The starting design is a nanobody modelled against gamma-aminobutyric acid receptor-associated protein, which it meets mainly through CDR3 and CDR2.

Target sequence: MKFVYKEEHPFEKRRSEGEKIRKKYPDRVPVIVEKAPKARIGDLDKKKYLVPSDLTVGQFYFLIRKRIHLRAEDALFFFVNNVIPPTSATMGQLYQEHHEEDFFLYIAYSDESVYGL

Starting nanobody: QVQLQESGGGLVQAGGSLRLSCAASGRTSSIKSMAWFRQTPGKEREFVAAIKLSSGKTLYADSVKGRLTISRGNAKNTVSLQMNVLKPDDTAVYYCAAIATTRGVGQYYWGQGTQVTVSS

The two are predicted to dock like this:
Amino acid sequence: MKFVYKEEHPFEKRRSEGEKIRKKYPDRVPVIVEKAPKARIGDLDKKKYLVPSDLTVGQFYFLIRKRIHLRAEDALFFFVNNVIPPTSATMGQLYQEHHEEDFFLYIAYSDESVYGL
Amino acid sequence: QVQLQESGGGLVQAGGSLRLSCAASGRTSSIKSMAWFRQTPGKEREFVAAIKLSSGKTLYADSVKGRLTISRGNAKNTVSLQMNVLKPDDTAVYYCAAIATTRGVGQYYWGQGTQVTVSS
């Protein structure tokens, strides 16, 4: 999956920042959230989020829907490594399973059910 | 509410081919796309391929590009996975998935899986 954050920030700087965040805030996880390619959905005003580890993926859906002004009936899909995460997982569980070597978790969002399409 | 039935698994020699099929039934009007995943013992399910039912557009995992092909079947809400030039590493249980929304949130519905075994 492609993320603008990675193009704008060198790996060594991302890794240093991510490691410092995890040490300073052990009960939270750093997450990069970006719109998927070709998605026709509202933009977020920032990409980097520090979220509680015990927040569920379902709760994170509500946070993102609010920030991009989606109606309740509008479809929203999250993708982590091209896979839709289960809503019952916690952000801490998702981070543990899918964080990258820079210590960030990367999530794409879209109105489409297949990433990049 | 969505039921998925896979078929076409079996034993095949390395370099051989198999065609998997999956049919969705039940509340199918909410299905946006269908996908194949695979799983080996002790590992998490791995994405293989997905297809949007409306457009036929596809996405593949890098590990399977050029060898595995997802396509829509002739019947409504049916997909297939054509598997060519199979390797022992392709041995897994293959799961069909339907991607649908519930209260606007995307999620998977899963089949029971079909075993594919590739012998050397």

Residues are numbered sequentially along each chain, without an antibody numbering scheme. In CDR3, G104 and G106 form backbone hydrogen bonds with the strand at target L76. Around them, binder V105 rests on target Y61, while binder I99, T101 and Y108 cover the nonpolar patch of target F77, V83 and I84. At the target's C-terminal tail, binder S33 hydrogen-bonds to target S113, binder K52 forms a salt bridge with target E112, and CDR2 lies against target V114.

All structures and outcomes here come from computation, with no affinity measured. Each mutant is built on the best design so far, called the template, and replaces it only if superior by the predicted interface score.

## Mutant 1: T58Q/R103I

T58Q/R103I is inferior to the template by the score. Before and after, CDR2 position 58 only grazes target L117, and CDR3 position 103 only grazes target A72. These marginal contacts neither explain the loss nor single out a substitution.

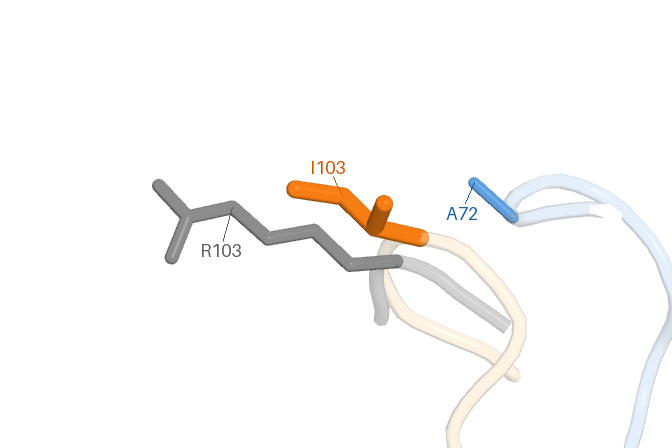
R103I beside target A72, with the old side chain gray, the new one orange and the target blue, as in all close-ups. Only one of the repeated predictions is pictured each time, with dashes for its possible hydrogen bonds; the text counts only contacts that most of the models share.

## Mutant 2: S33Y/G106V

S33Y/G106V scores as far inferior. The mutant cannot be placed reliably on the target, so its contacts are unknown. In the template, both small residues make hydrogen bonds, S33 to target S113 and G106 to target L76. Added bulk could obstruct either approach.

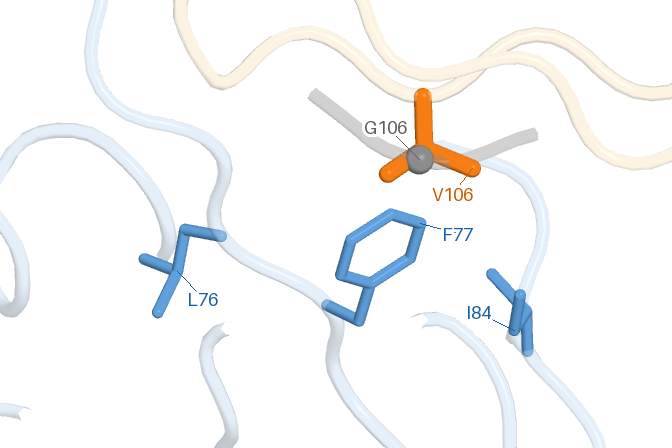
G106V overlaid on the template's pose, with target L76, F77 and I84.

## Mutant 3: I99V/G104K

I99V/G104K leaves the score about level, and the template stays. Valine reaches target F77, I84 and S113 just as isoleucine does. Lysine at 104 loses the backbone hydrogen bond to target R65 but keeps the pairing with target L76, and lies against acidic target E73 and D74. The new contacts may offset the lost one.

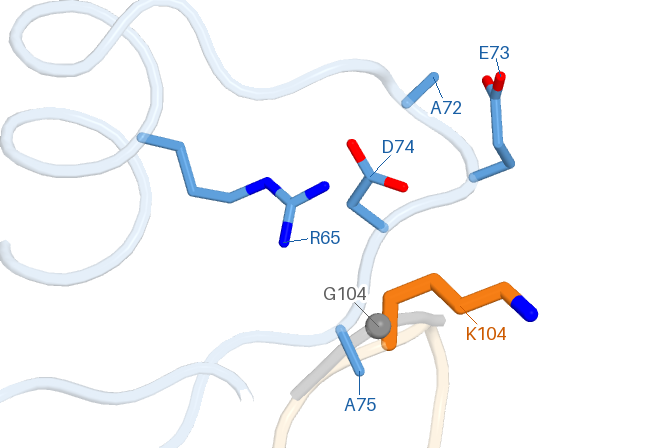
G104K with target R65, A72, E73, D74 and A75.

## Mutant 4: K52N

K52N is on a par with the template and is not retained. A hydrogen bond replaces the salt bridge to target E112, and the shorter side chain no longer rests on target V114 and L117. A positive charge at this CDR2 position thus appears dispensable.

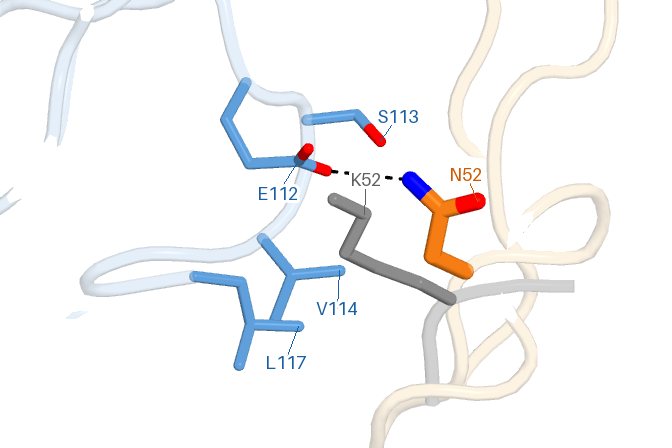
K52N with target E112, S113, V114 and L117.

## Mutant 5: L59F/T101R/G106Q

By the score, L59F/T101R/G106Q is far inferior. In the template, L59 meets target V114, T101 meets target F77, and G106 pairs with target L76. All three side chains grow, which could crowd the interface, but there is no dependable model of the complex to show where.

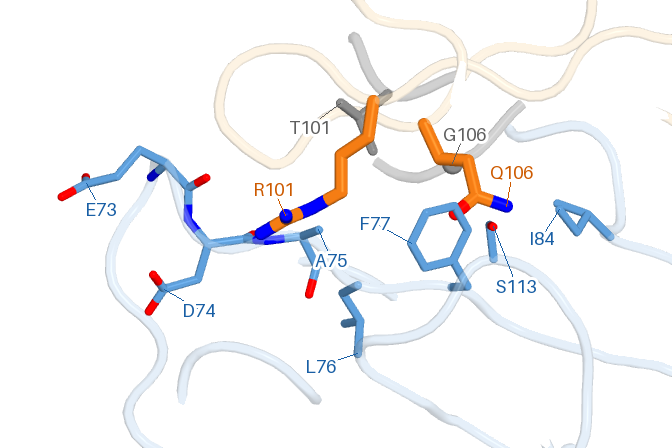
G106Q and T101R overlaid on the template's pose, near target E73 to F77, I84 and S113.

## Mutant 6: K57R/Y108Q

K57R/Y108Q is superior by the score and becomes the template. Arginine in CDR2 settles against target L117, which lysine only brushes. Glutamine in CDR3 preserves the hydrogen bond to the backbone of target I84 while giving up the ring's packing with target V83 and I84.

Elsewhere, framework F47 and W110 gain contact with target N82 and V83 respectively, and binder L59 reaches target L117. Binder K32 eases away from target S113, and binder K52 from target V114. The nanobody seems to seat itself a little differently, though neither substitution can be credited alone.

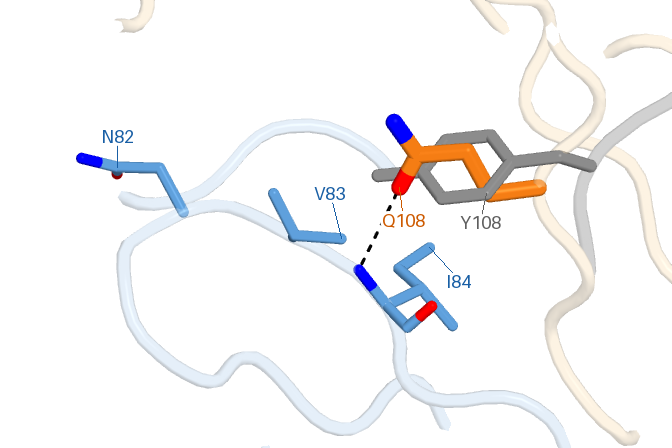
Y108Q with target N82, V83 and I84.

## Mutant 7: K32T/A100Q

K32T/A100Q ranks as inferior to the new template. Threonine in CDR1 turns a glancing contact with target S113 into a hydrogen bond, while glutamine in CDR3 loses alanine's faint touch on target F77. The cause of the decline is unclear, but an added hydrogen bond evidently does not guarantee a better score.

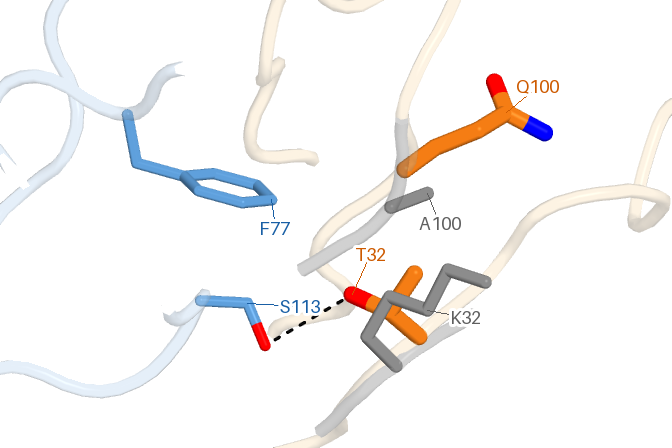
K32T and A100Q with target F77 and S113.

## Mutant 8: S33A/V105I

With S33A/V105I the score is essentially unchanged, and neither substitution is kept. Alanine gives up serine's hydrogen bonds to target S113, and isoleucine takes over valine's contact with target Y61. Unless the two effects cancel, the serine hydroxyl contributes little and position 105 has room for another carbon.

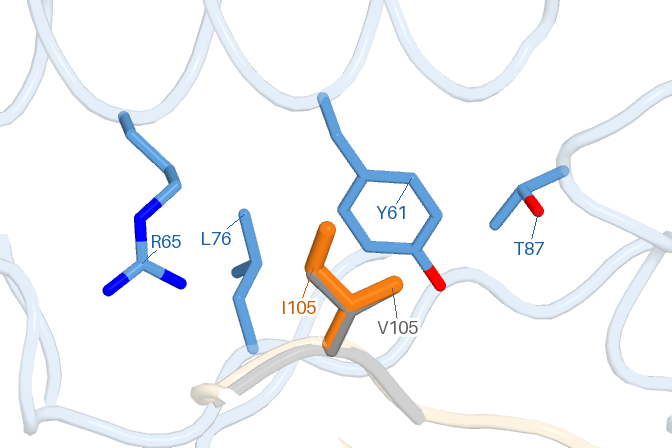
V105I with target Y61, R65, L76 and T87.

## Mutant 9: S33N

S33N alone is far inferior by the score. The template's serine hydrogen-bonds to target S113, whereas the mutant has no trustworthy placement. Asparagine can also form hydrogen bonds, but needs more room. Since alanine is tolerated and the tyrosine-bearing mutant is not, size is the likelier constraint at this CDR1 position.

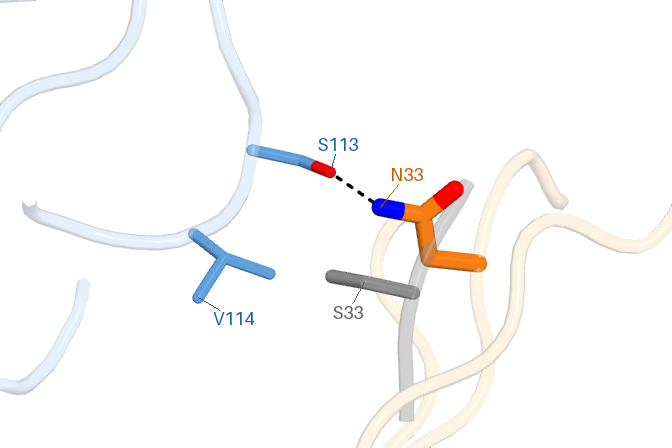
S33N with target S113 and V114.

## Mutant 10: G106Y/Q107R

G106Y/Q107R proves far inferior to the template. The tyrosine makes extensive contact, lying against target Y61, F77 and I84 and hydrogen-bonding to target Y61 and the backbone of target P85. Yet binder positions 104 and 106 both lose their pairing with target L76, binder V105 leaves target Y61, and binder W110 leaves target V83. Arginine at 107 finds no stable partner. New side-chain contacts apparently cannot repay the disruption of the loop's backbone bonds.

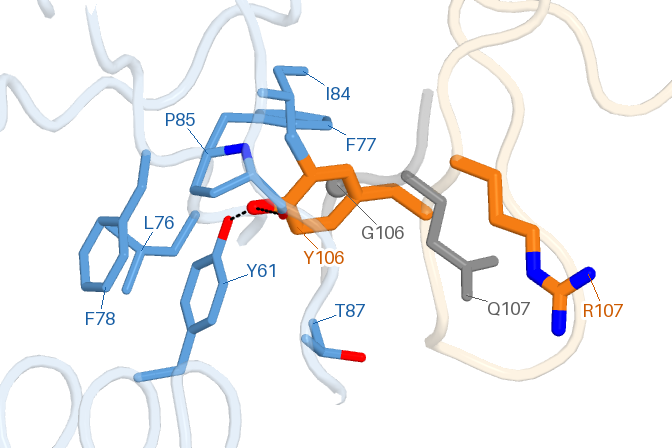
G106Y and Q107R with target Y61, L76, F77, I84 and P85.

## Mutant 11: R103P

The score places R103P as inferior. Arginine and proline alike only skim target A72, so contacts offer no explanation. Both the proline and the earlier isoleucine remove a positive charge near an acidic target loop and restrict the backbone, and either effect might matter.

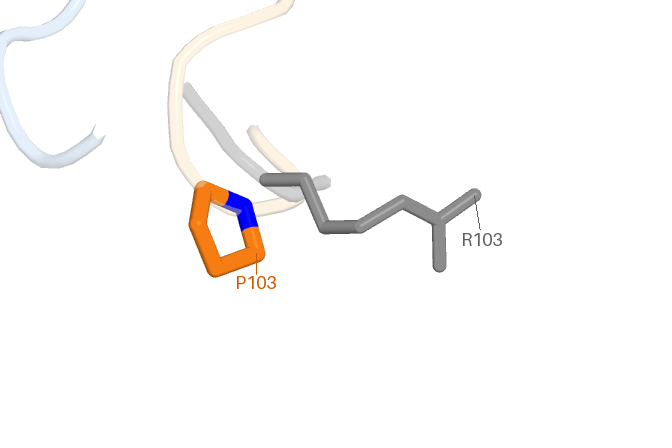
R103P, with no target residue near enough to be drawn.

## Mutant 12: G104A/G106P

G104A/G106P is inferior by the score. Alanine trades the backbone bonds to target R65 and L76 for one to target Y61. Proline touches target Y61, F77 and I84 but does not pair with target L76, and binder V105 loses its packing. Proline's rigid ring and missing amide hydrogen plausibly make it a poor partner for a strand.

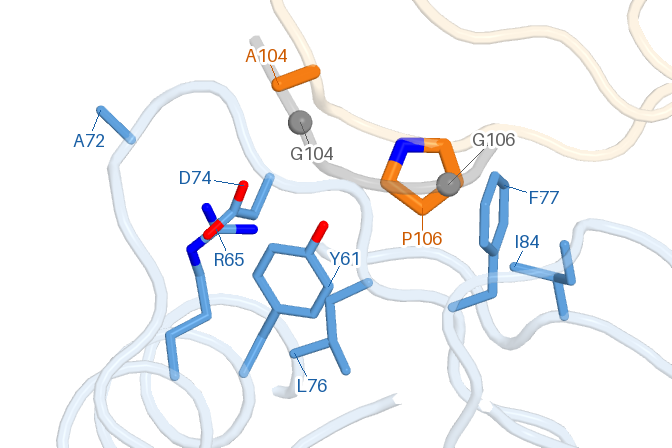
G104A and G106P with target Y61, R65, L76, F77 and I84.

## Mutant 13: A100F

A100F scores as superior and joins K57R/Y108Q in the template. Like alanine, phenylalanine hardly reaches target F77, so direct packing does not account for the gain. A hydrogen bond appears elsewhere, between framework E44 and target N81. The ring may act indirectly, by shaping CDR3 or the nanobody's angle of approach.

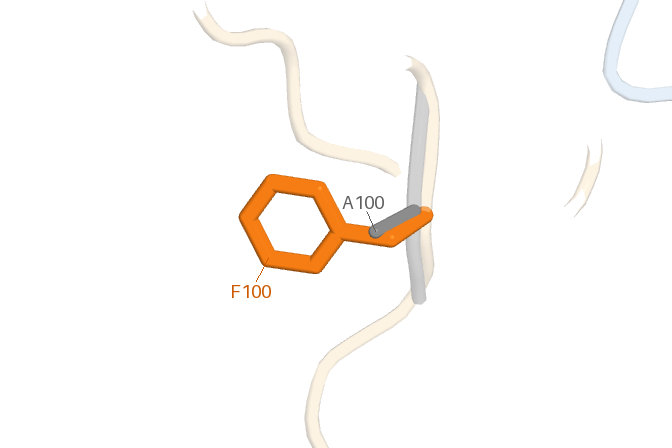
A100F, with no target residue near enough to be drawn.

## Mutant 14: F100N/G106A

Against this template, F100N/G106A is far inferior. Asparagine makes no lasting target contact. Alanine meets target F77 and I84, but positions 104 and 106 again let go of target L76, and binder V105 of target Y61. The resemblance to other position 106 mutants suggests that even a methyl group disturbs the loop, although losing F100 may also contribute.

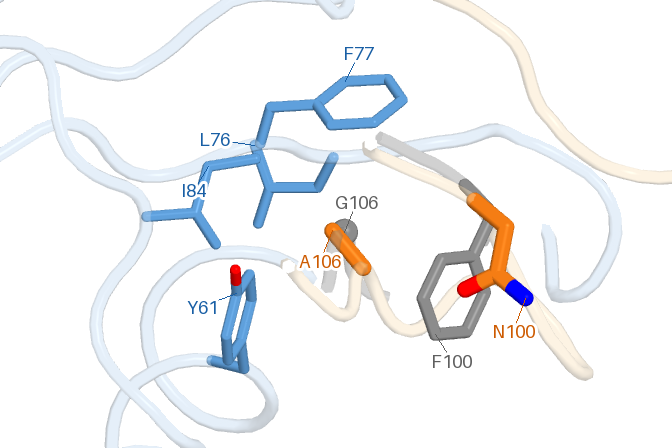
F100N and G106A with target Y61, L76, F77 and I84.

## Mutant 15: I99Y

The single substitution I99Y is far inferior by the score. Tyrosine keeps contact with target I84 and S113 but exchanges target F77 for V114. In CDR2, K52 loses target L117 and L59 loses target V114, while binder F47 and T101 gain target V114 and A75 respectively. With valine tolerated here, the site seems to suit a compact aliphatic group, and a large ring probably displaces its neighbours.

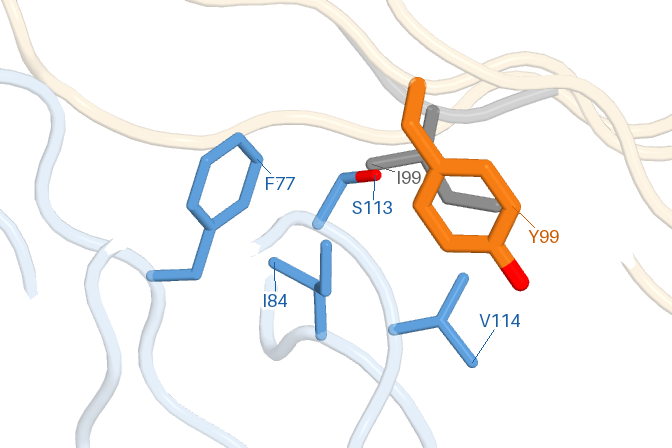
I99Y with target F77, I84, S113 and V114.

## Mutant 16: F100A/R103P/Q108Y

F100A/R103P/Q108Y comes out far inferior. Alanine remains at the fringe of target F77, proline has no persistent contact, and tyrosine recovers its packing with target V83. Framework F37 parts from target N82 and V83, and framework E44 from target N81, though CDR2 gains contacts with target E112 and L117. The result agrees with the single mutants, which favor phenylalanine at 100 and arginine at 103, but leaves the tyrosine's share unresolved.

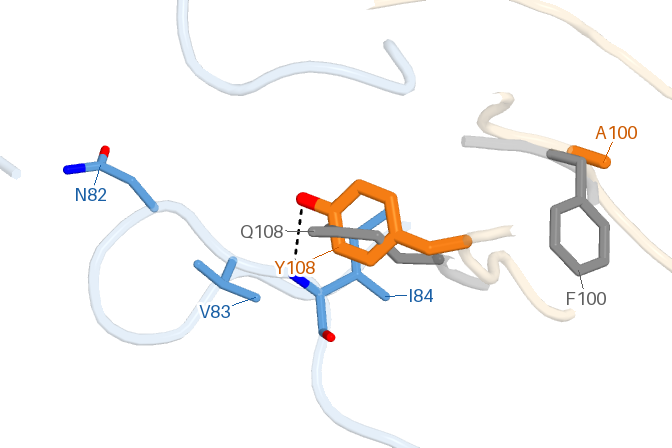
F100A and Q108Y with target N82, V83 and I84.

## Mutant 17: L59F/G106P

L59F/G106P is far inferior to the template by the score. No reliable arrangement emerges to compare with the template's, where L59 lies on target V114 and L117 and the G106 backbone bonds to target Y61 and L76. Losing the glycine is a likely cause, though phenylalanine may add to the damage.

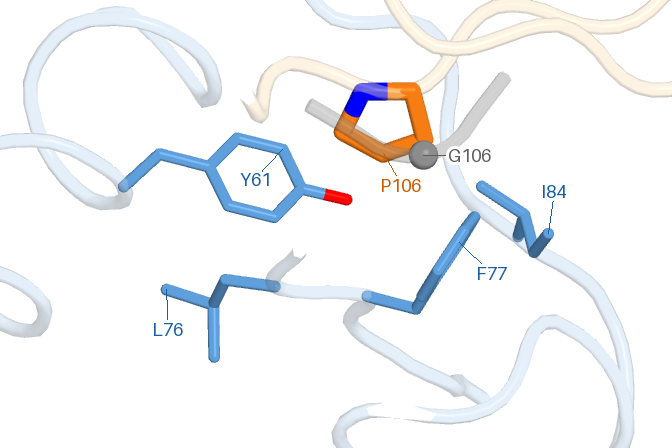
G106P with target Y61, L76, F77 and I84.

## Mutant 18: K52I/T58Y/L59N

K52I/T58Y/L59N is superior by the score and is carried forward. Isoleucine lies against target E112, V114 and L117, and the salt bridge to target E112 passes to binder R57. Asparagine hydrogen-bonds to the backbone of target Y115 while staying against target L117, which position 58 still only brushes. CDR2 appears to divide nonpolar packing and charge pairing more effectively, but the individual contributions cannot be separated.

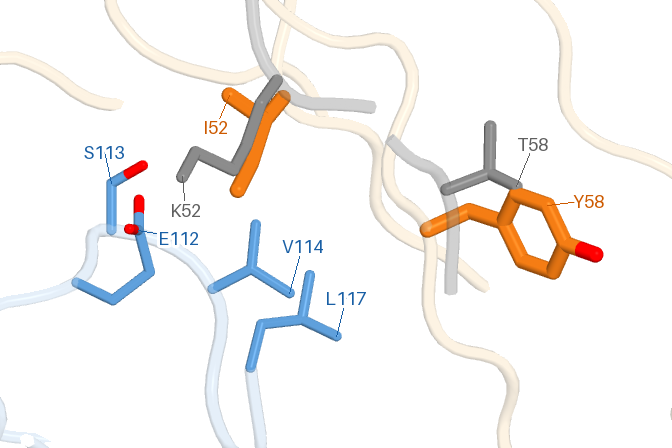
K52I and T58Y with target E112, S113, V114 and L117.

## The final design

The best design carries K52I/K57R/T58Y/L59N/A100F/Y108Q. It is far superior to the start by the score, and its interface is predicted with confidence.

Final nanobody: QVQLQESGGGLVQAGGSLRLSCAASGRTSSIKSMAWFRQTPGKEREFVAAIILSSGRYNYADSVKGRLTISRGNAKNTVSLQMNVLKPDDTAVYYCAAIFTTRGVGQQYWGQGTQVTVSS

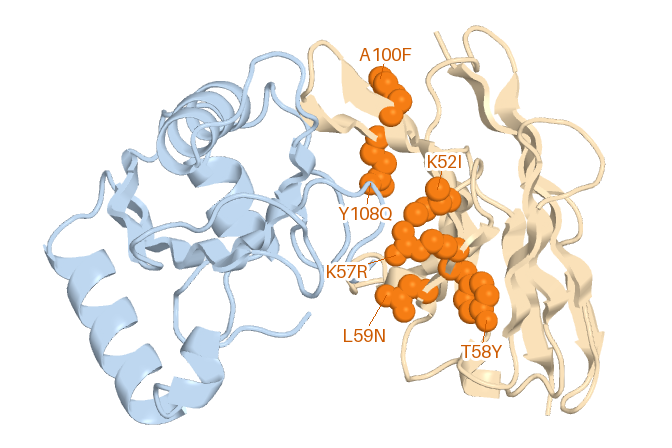
The final complex, with the target pale blue, the binder pale orange and side chains that differ from the start as orange spheres.

## What this target wants

Above all, the predictions favor a CDR3 whose backbone pairs with target L76. Glycine at binder 106 appears central, since every mutant replacing it is inferior, although each also carries other substitutions. Position 104 can accept lysine with the pairing intact. Isoleucine or valine suits position 99, against target F77 and I84, and position 105, against target Y61. Phenylalanine at 100 and arginine at 103 are preferred despite scant direct contact.

Along the target's tail, the favored binder has a small residue at 33 and combines an aliphatic side chain at 52, arginine at 57 for target E112, and an amide at 59 for the backbone of target Y115. Glutamine at 108 bonds to the backbone of target I84, while framework F37, F47 and W110 cover target N82 and V83.

The predictions discourage enlarging binder positions 33 and 106, placing tyrosine at 99 or proline at 103, and gaining side-chain contacts at the expense of the backbone pairing.